Biochemist: The target is a DUF2442 domain-containing protein from Rhodospirillales.

Target sequence: MDQPRVAAVEALSDTLSVAVTWIDGTREVVDLSEPIRRFTMLRPLADPTLFAQVKVVAWGWAIGWGDAEDPDIDYPADRLWQRAQDQRRAAA

Starting minibinder: SLLMEKAEELLALTKKAEAVTKELQRKGSKATKAEIEHGMEVFFKLSQMNSAFQEYVDDVGAEGDAYIQAVIEYSTRIVKELLKLLFKLLAQ

A model of the two together, with the target as the first chain:
Amino acid sequence: MDQPRVAAVEALSDTLSVAVTWIDGTREVVDLSEPIRRFTMLRPLADPTLFAQVKVVAWGWAIGWGDAEDPDIDYPADRLWQRAQDQRRAAA
Amino acid sequence: SLLMEKAEELLALTKKAEAVTKELQRKGSKATKAEIEHGMEVFFKLSQMNSAFQEYVDDVGAEGDAYIQAVIEYSTRIVKELLKLLFKLLAQ
């Protein structure tokens, strides 16, 4: 996938993970707990009430939390895709 | 230093994105589809680079540097401004 875009996203708040459907139709679970612990800008997502607000923003170029047009926090789709790839490699 | 090289790269892209934002603001409803699509491309490149830079800054422990924080704040402001503008233009 040259330019990953998100078609749909669902929160799995109990594990701070997201179920992502990519625009090519593939679906996978991406664990965000490590970046939430590690990175200052993501730290508020440890709150499951906020985490549950995840949605597709920026026409699939990102996922975001809060308002769809002005999210409090967003996460670019290519960063999310890279984490999914890293997660698959670590599992292999 | 690699930190300063990455900061300068983000700063350069941010200045380009700010120029694109101002031109799209000036045109308003006269912006063409191609110009709006270019704005979207600039948005996701800037958003990705800003996110990657913030993660790098956290990893190397440079989050306390005033210059680094100023670059991040500027880039983040432009990311948010461009996204809001693109929503407005596409709603027309």
């Amino acid at each position: 996938m040259d330019q990953p875009r998100v078609a749909a996203v669902e929160a799995l708040s109990d594990t701070l993970s997201v179920a992502v459907t990519w625009i090519d139709g593939t679906r996978e679970v991406v664990d965000l707990s490590e970046p939430i612990r590690r990175f200052t800008m993501l730290r508020p997502l440890a709150d499951p009430t906020l985490f549950a607000q995840v949605k597709v923003v920026a026409w699939g170029w990102a996922i975001g939390w809060g308002d769809a047009e002005d999210p409090d926090i967003d996460y670019p789709a290519d960063r999310l895709w890279q984490r999914a790839q890293d997660q698959r490699r670590a599992a292999a | 230093s690699l930190l300063m090289e990455k900061a300068e790269e983000l700063l350069a892209l941010t200045k380009k994105a700010e120029a694109v934002t101002k031109e799209l603001q000036r045109k308003g409803s006269k912006a063409t589809k191609a110009e709006i699509e270019h704005g979207m491309e600039v948005f996701f490149k800037l958003s990705q680079m800003n996110s990657a830079f913030q993660e790098y800054v956290d990893d190397v422990g440079a989050e306390g540097d005033a210059y680094i924080q100023a670059v991040i704040e500027y880039s983040t402001r432009i990311v948010k401004e461009l996204l809001k503008l693109l929503f407005k233009l596409l709603a027309q």

All structures and binding effects here are computed estimates that only experiments could confirm.

What happens with F to R at position 44 of the binder?

Structural biologist: The calculation strongly favors it, and it becomes the working design. Like phenylalanine, arginine at this helix 2 site rests against the target's Q3 and W61, but it adds a salt bridge to target D78. Keeping the packing while pairing charges probably explains the gain.

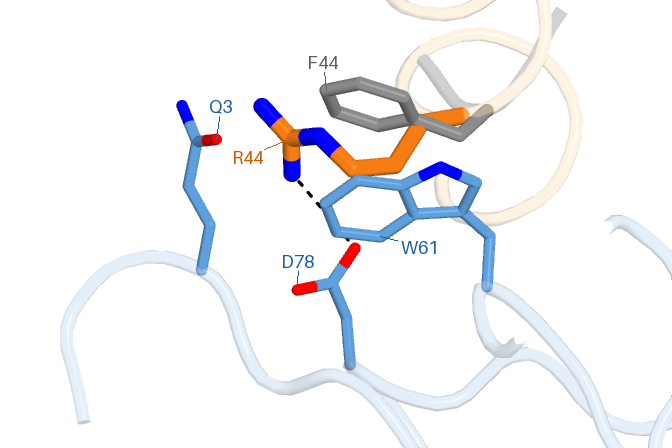
F to R at position 44, with the old side chain gray, the new one orange, and target Q3, W61 and D78 blue. Only one of the repeated predictions is pictured each time, with dashes for its possible hydrogen bonds; the text follows the consensus of the predictions, so the two can differ.

Biochemist: How about A to Q at position 52 with L to E at position 83?

Structural biologist: That mutant is far inferior by the score. Position 52, in helix 2, still touches target R79. In helix 3, leucine 83 lies against target A58 and W59, whereas glutamate keeps only W59. A charge may suit that nonpolar patch poorly, though either swap could be responsible.

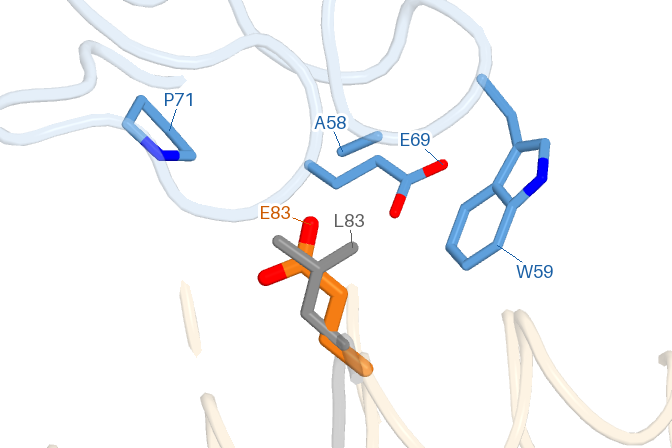
L to E at position 83, with target A58, W59, E69 and P71.

Biochemist: And S to L at position 47 with L to H at position 83?

Structural biologist: This one is predicted to bind better, so both swaps join the working design. In helix 2, serine 47 only grazes target D74 and P76, while leucine settles against target W61. Histidine 83 keeps the target's A58 and W59 and adds E69, hydrogen bonding to its backbone. Either swap may help, even though binder R44 loses its salt bridge.

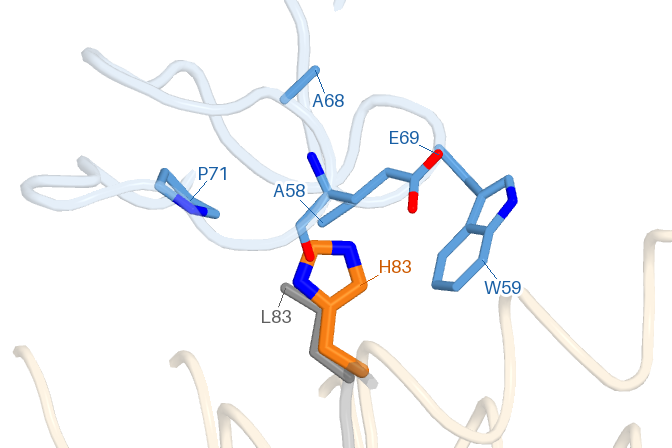
L to H at position 83, with target A58, W59 and E69.

Biochemist: What does E to K at position 55 do?

Structural biologist: It is heavily disfavored by the calculation. This helix 2 glutamate touches target F39 and forms a salt bridge with target R79. Lysine gives up both and meets target Q82, while neighboring contacts rearrange. Repulsion from R79 is a likely cause.

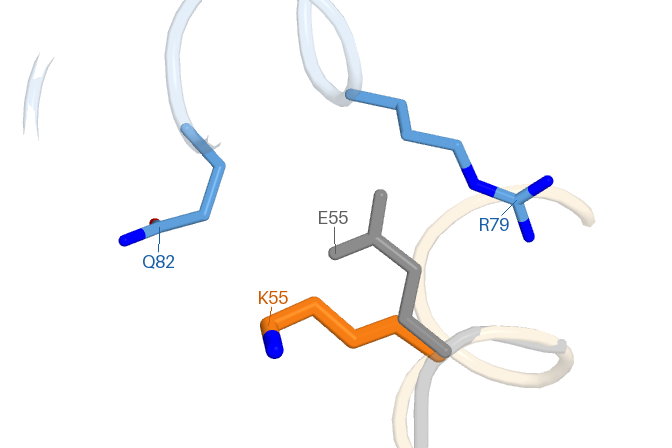
E to K at position 55, with the old binder laid onto the new pose beside target R79 and Q82.

Biochemist: Take Q to W at position 54 with F to H at position 87.

Structural biologist: The mutant is about level by the score, and the working design stays. Tryptophan 54, in helix 2, extends glutamine's contact with target M41 to F39 and L42. Histidine 87, in helix 3, meets target W59 and E69 just as phenylalanine does. The extra packing brings no net gain in this pairing.

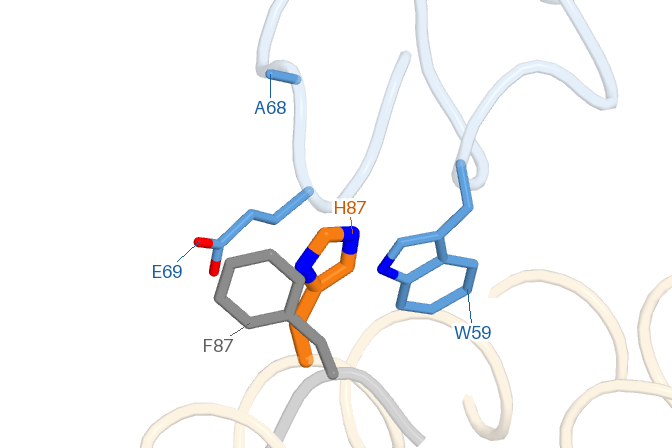
F to H at position 87, with target W59, A68 and E69.

Biochemist: What about M to L at position 40 with L to Y at position 47?

Structural biologist: Predicted binding is much worse. Position 40, in helix 2, stays against target W59. Tyrosine 47 leaves the target's W61 for A58, A62, P76 and a hydrogen bond with D74, while binder K80 loses its bond to the backbone of target P71. The larger ring may disturb the fit, but its effect isn't isolated.

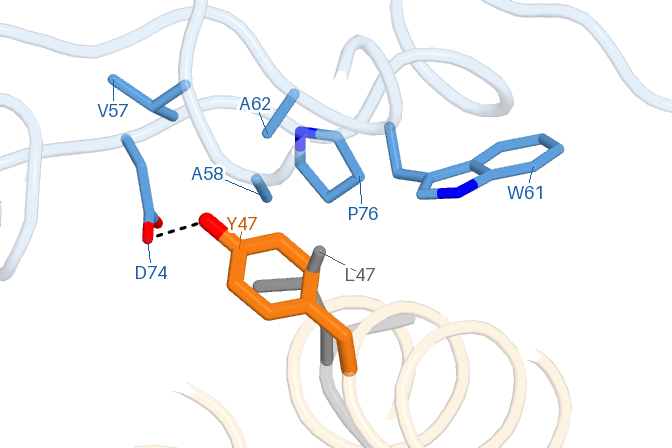
L to Y at position 47, with target A58, W61, A62, D74 and P76.

Biochemist: And A to P at position 52 with H to V at position 83?

Structural biologist: The calculation disfavors the pair. Proline touches target R79, where alanine now has no steady partner, but proline tends to strain helices. Valine keeps target W59 while losing histidine's contacts with A58 and E69, including the backbone hydrogen bond. Both could contribute.

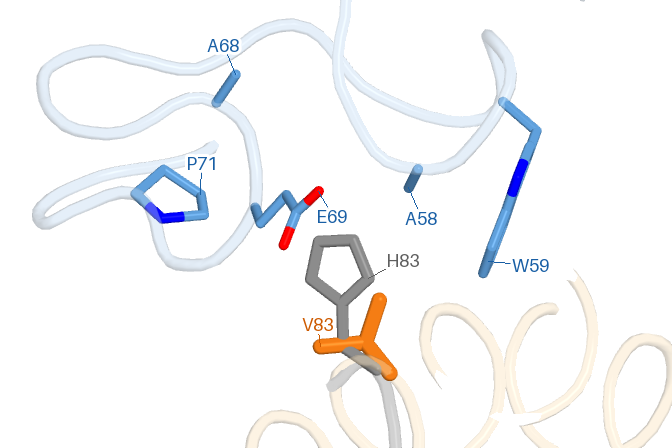
H to V at position 83, with target A58, W59 and E69.

Biochemist: How does Q to R at position 48 fare with A to E at position 52?

Structural biologist: It is inferior by the score. In helix 2, arginine 48 turns a contact with target D78 into a salt bridge, and glutamate 52 gains one with target R79. However, binder R44 loses its hydrogen bond to target Q3, and binder L47 comes off target W61. Those losses may outweigh the new charge pairs.

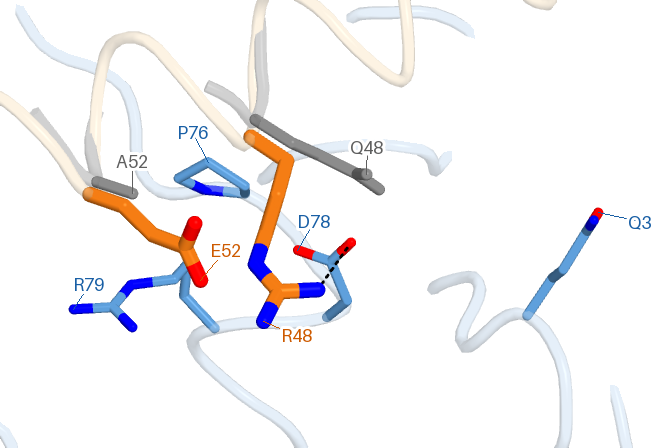
Q to R at position 48 and A to E at position 52, with target D78 and R79.

Biochemist: What about S to E at position 51?

Structural biologist: It is predicted to bind far worse. This helix 2 serine sits against target P76, and a longer, charged side chain may not fit there. The mutant cannot be placed reliably on the target, so that explanation is tentative.

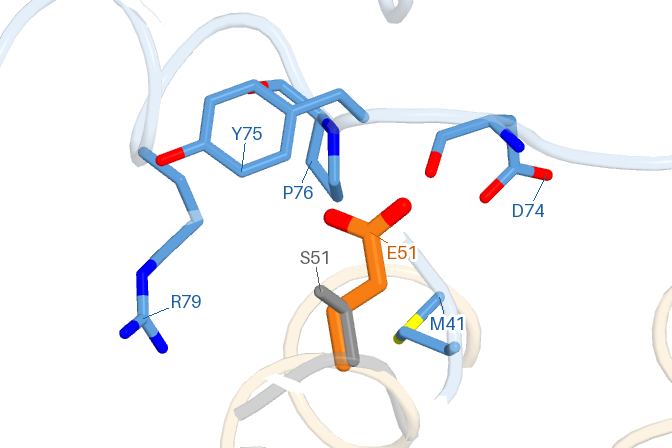
S to E at position 51, with the mutant laid onto the earlier design's pose beside target M41, Y75 and P76.

Biochemist: And D to E at position 59?

Structural biologist: The calculation strongly disfavors it. Aspartate, in helix 2, forms a salt bridge with target R38, which glutamate hardly touches. Binder D58 also loses its hydrogen bonds to target T40. The charge is unchanged, so side-chain length seems to matter.

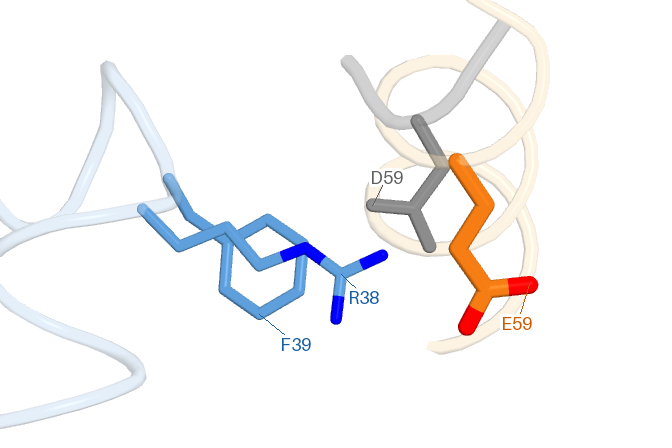
D to E at position 59, with target R38 and F39.

Biochemist: What comes of R to H at position 44 with E to L at position 55?

Structural biologist: Predicted binding is about the same, and neither swap is kept. Histidine retains target W61 but loses the hydrogen bond to Q3. Leucine trades the salt bridge for broader packing across target F39, M41, L42 and R79. Nonpolar contact may substitute for charge pairing here, although the swaps could also offset each other.

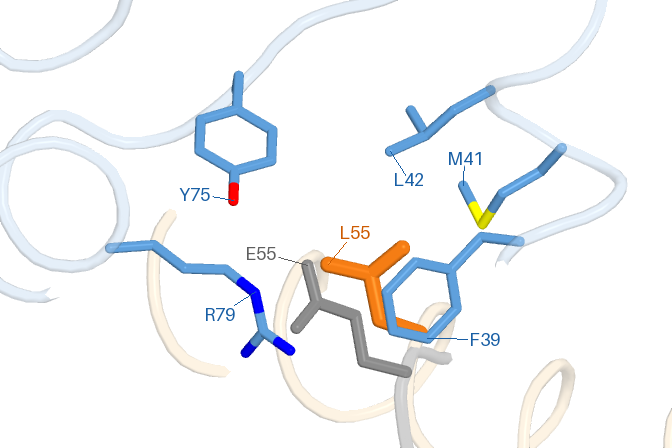
E to L at position 55, with target F39, M41, L42 and R79.

Biochemist: How about D to Y at position 59?

Structural biologist: By the score, it is far inferior. Tyrosine merely brushes target R38, so the salt bridge goes, and binder D58 again loses its hydrogen bonds to target T40. Together with the glutamate mutant, this suggests a need for a short acidic side chain.

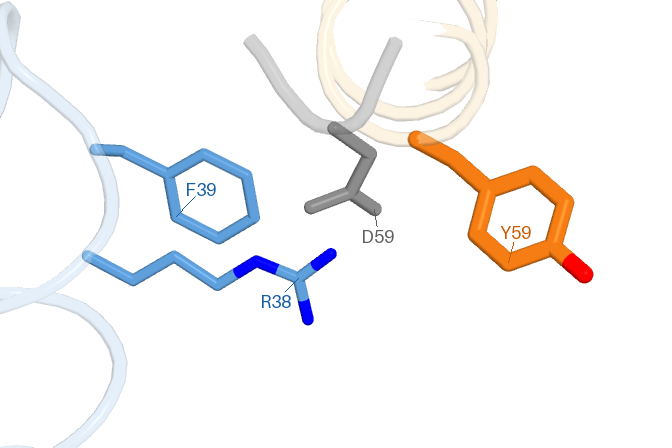
D to Y at position 59, with target R38 and F39.

Biochemist: And E to R at position 55?

Structural biologist: That mutant is predicted to bind worse. Arginine keeps the contact with target F39 but puts a positive charge beside target R79, in place of the salt bridge. As with lysine, repulsion is a plausible reason.

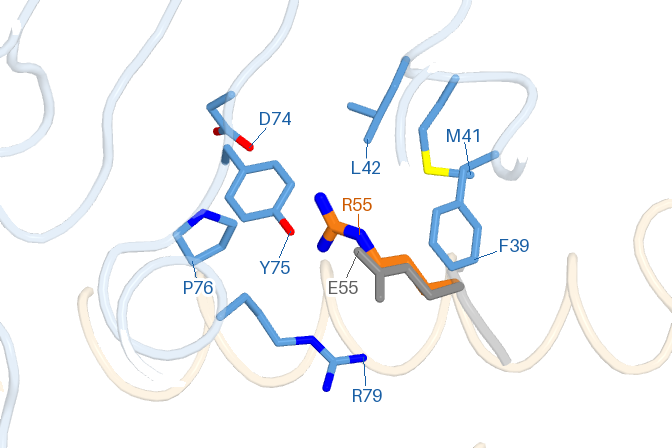
E to R at position 55, with target F39, M41 and R79.

Biochemist: What about S to T at position 51 with V to K at position 79?

Structural biologist: The calculation favors this pair, and both enter the working design. Threonine, one methyl group larger than serine, keeps target P76 and adds M41 and Y75. In helix 3, valine 79 has no lasting target contact, whereas lysine forms a salt bridge with target D74. Binder H83 loses its backbone hydrogen bond to target E69, so that bond appears dispensable. Neither swap can be credited alone.

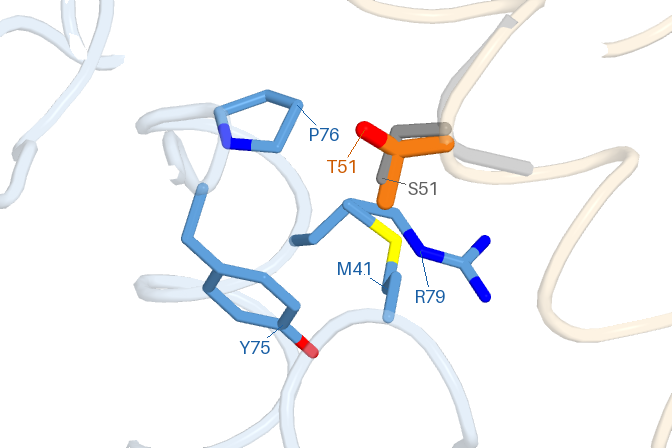
S to T at position 51, with target M41, Y75 and P76.

Biochemist: Take F to L at position 43 with Q to R at position 54.

Structural biologist: The calculation has no clear preference, so the working design stands. Phenylalanine 43, in helix 2, lies against target A58 and W59, which leucine scarcely reaches. Arginine 54 keeps target M41, while binder L47 loses target W61 and P76. The contacts don't explain why this costs so little.

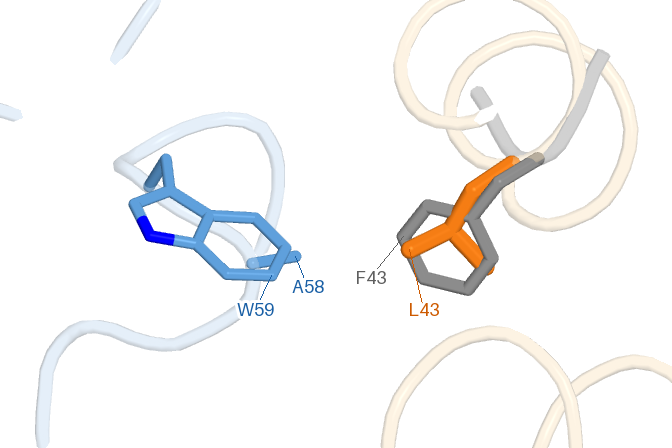
F to L at position 43, with target A58 and W59.

Biochemist: And K to E at position 15 with G to N at position 64?

Structural biologist: It is essentially tied by the score and is not carried forward. Position 15 is in helix 1 and position 64 in a loop. Neither has a steady target contact before or after, which fits the outcome.

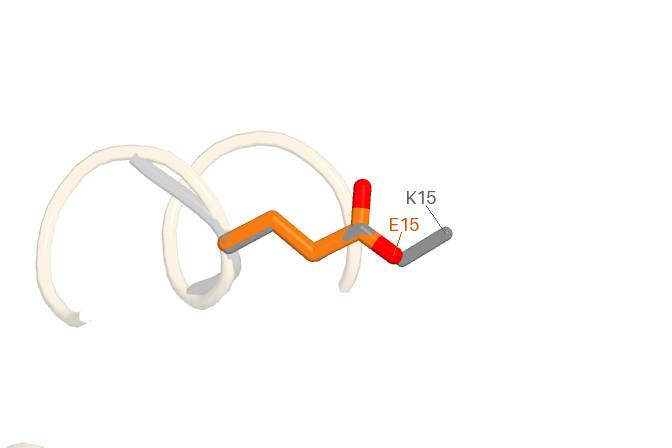
K to E at position 15, with no target residue close enough to draw.

Biochemist: Which design is best overall?

Structural biologist: The one carrying R44, L47, T51, K79 and H83. It is predicted to bind far better than the start, and its interface is modelled with confidence.

Final sequence: SLLMEKAEELLALTKKAEAVTKELQRKGSKATKAEIEHGMEVFRKLLQMNTAFQEYVDDVGAEGDAYIQAVIEYSTRIKKELHKLLFKLLAQ

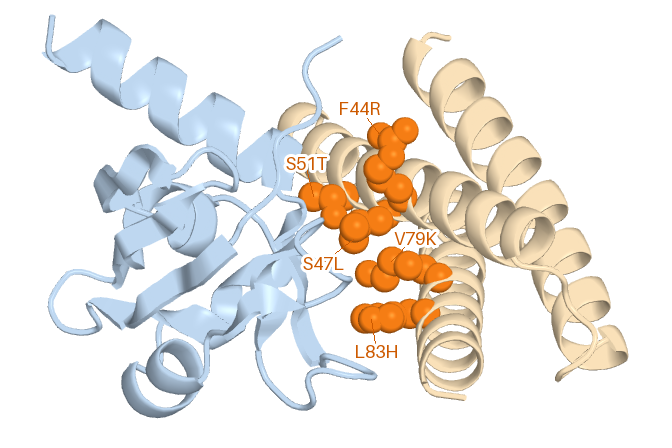
The final complex, with the target pale blue, the binder pale orange, and side chains that differ from the start as orange spheres.

Biochemist: So what does this target want from a binder?

Structural biologist: The predictions favor a design that surrounds target W59 with nonpolar or ring-bearing side chains, here binder M40, F43, H83, L86, F87 and L90. Along helix 2, they prefer arginine to phenylalanine at 44. Leucine at 47 against target W61 and threonine at 51 against target P76 also appear suitable, though each comes with a partner swap, as do H83 and K79.

Around that packing, the favored design matches charges: binder E55 and D59 meet target R79 and R38, and binder K79, K80 and K84 meet target D74 and D70. Binder D58 hydrogen bonds to target T40.

The calculations argue against positive charge at 55, glutamate at 51, and longer or bulkier replacements for aspartate at 59. Paired swaps also cast doubt on tyrosine at 47, proline at 52, and glutamate or valine at 83. Added contacts alone do not ensure better predicted binding, especially when existing ones are lost.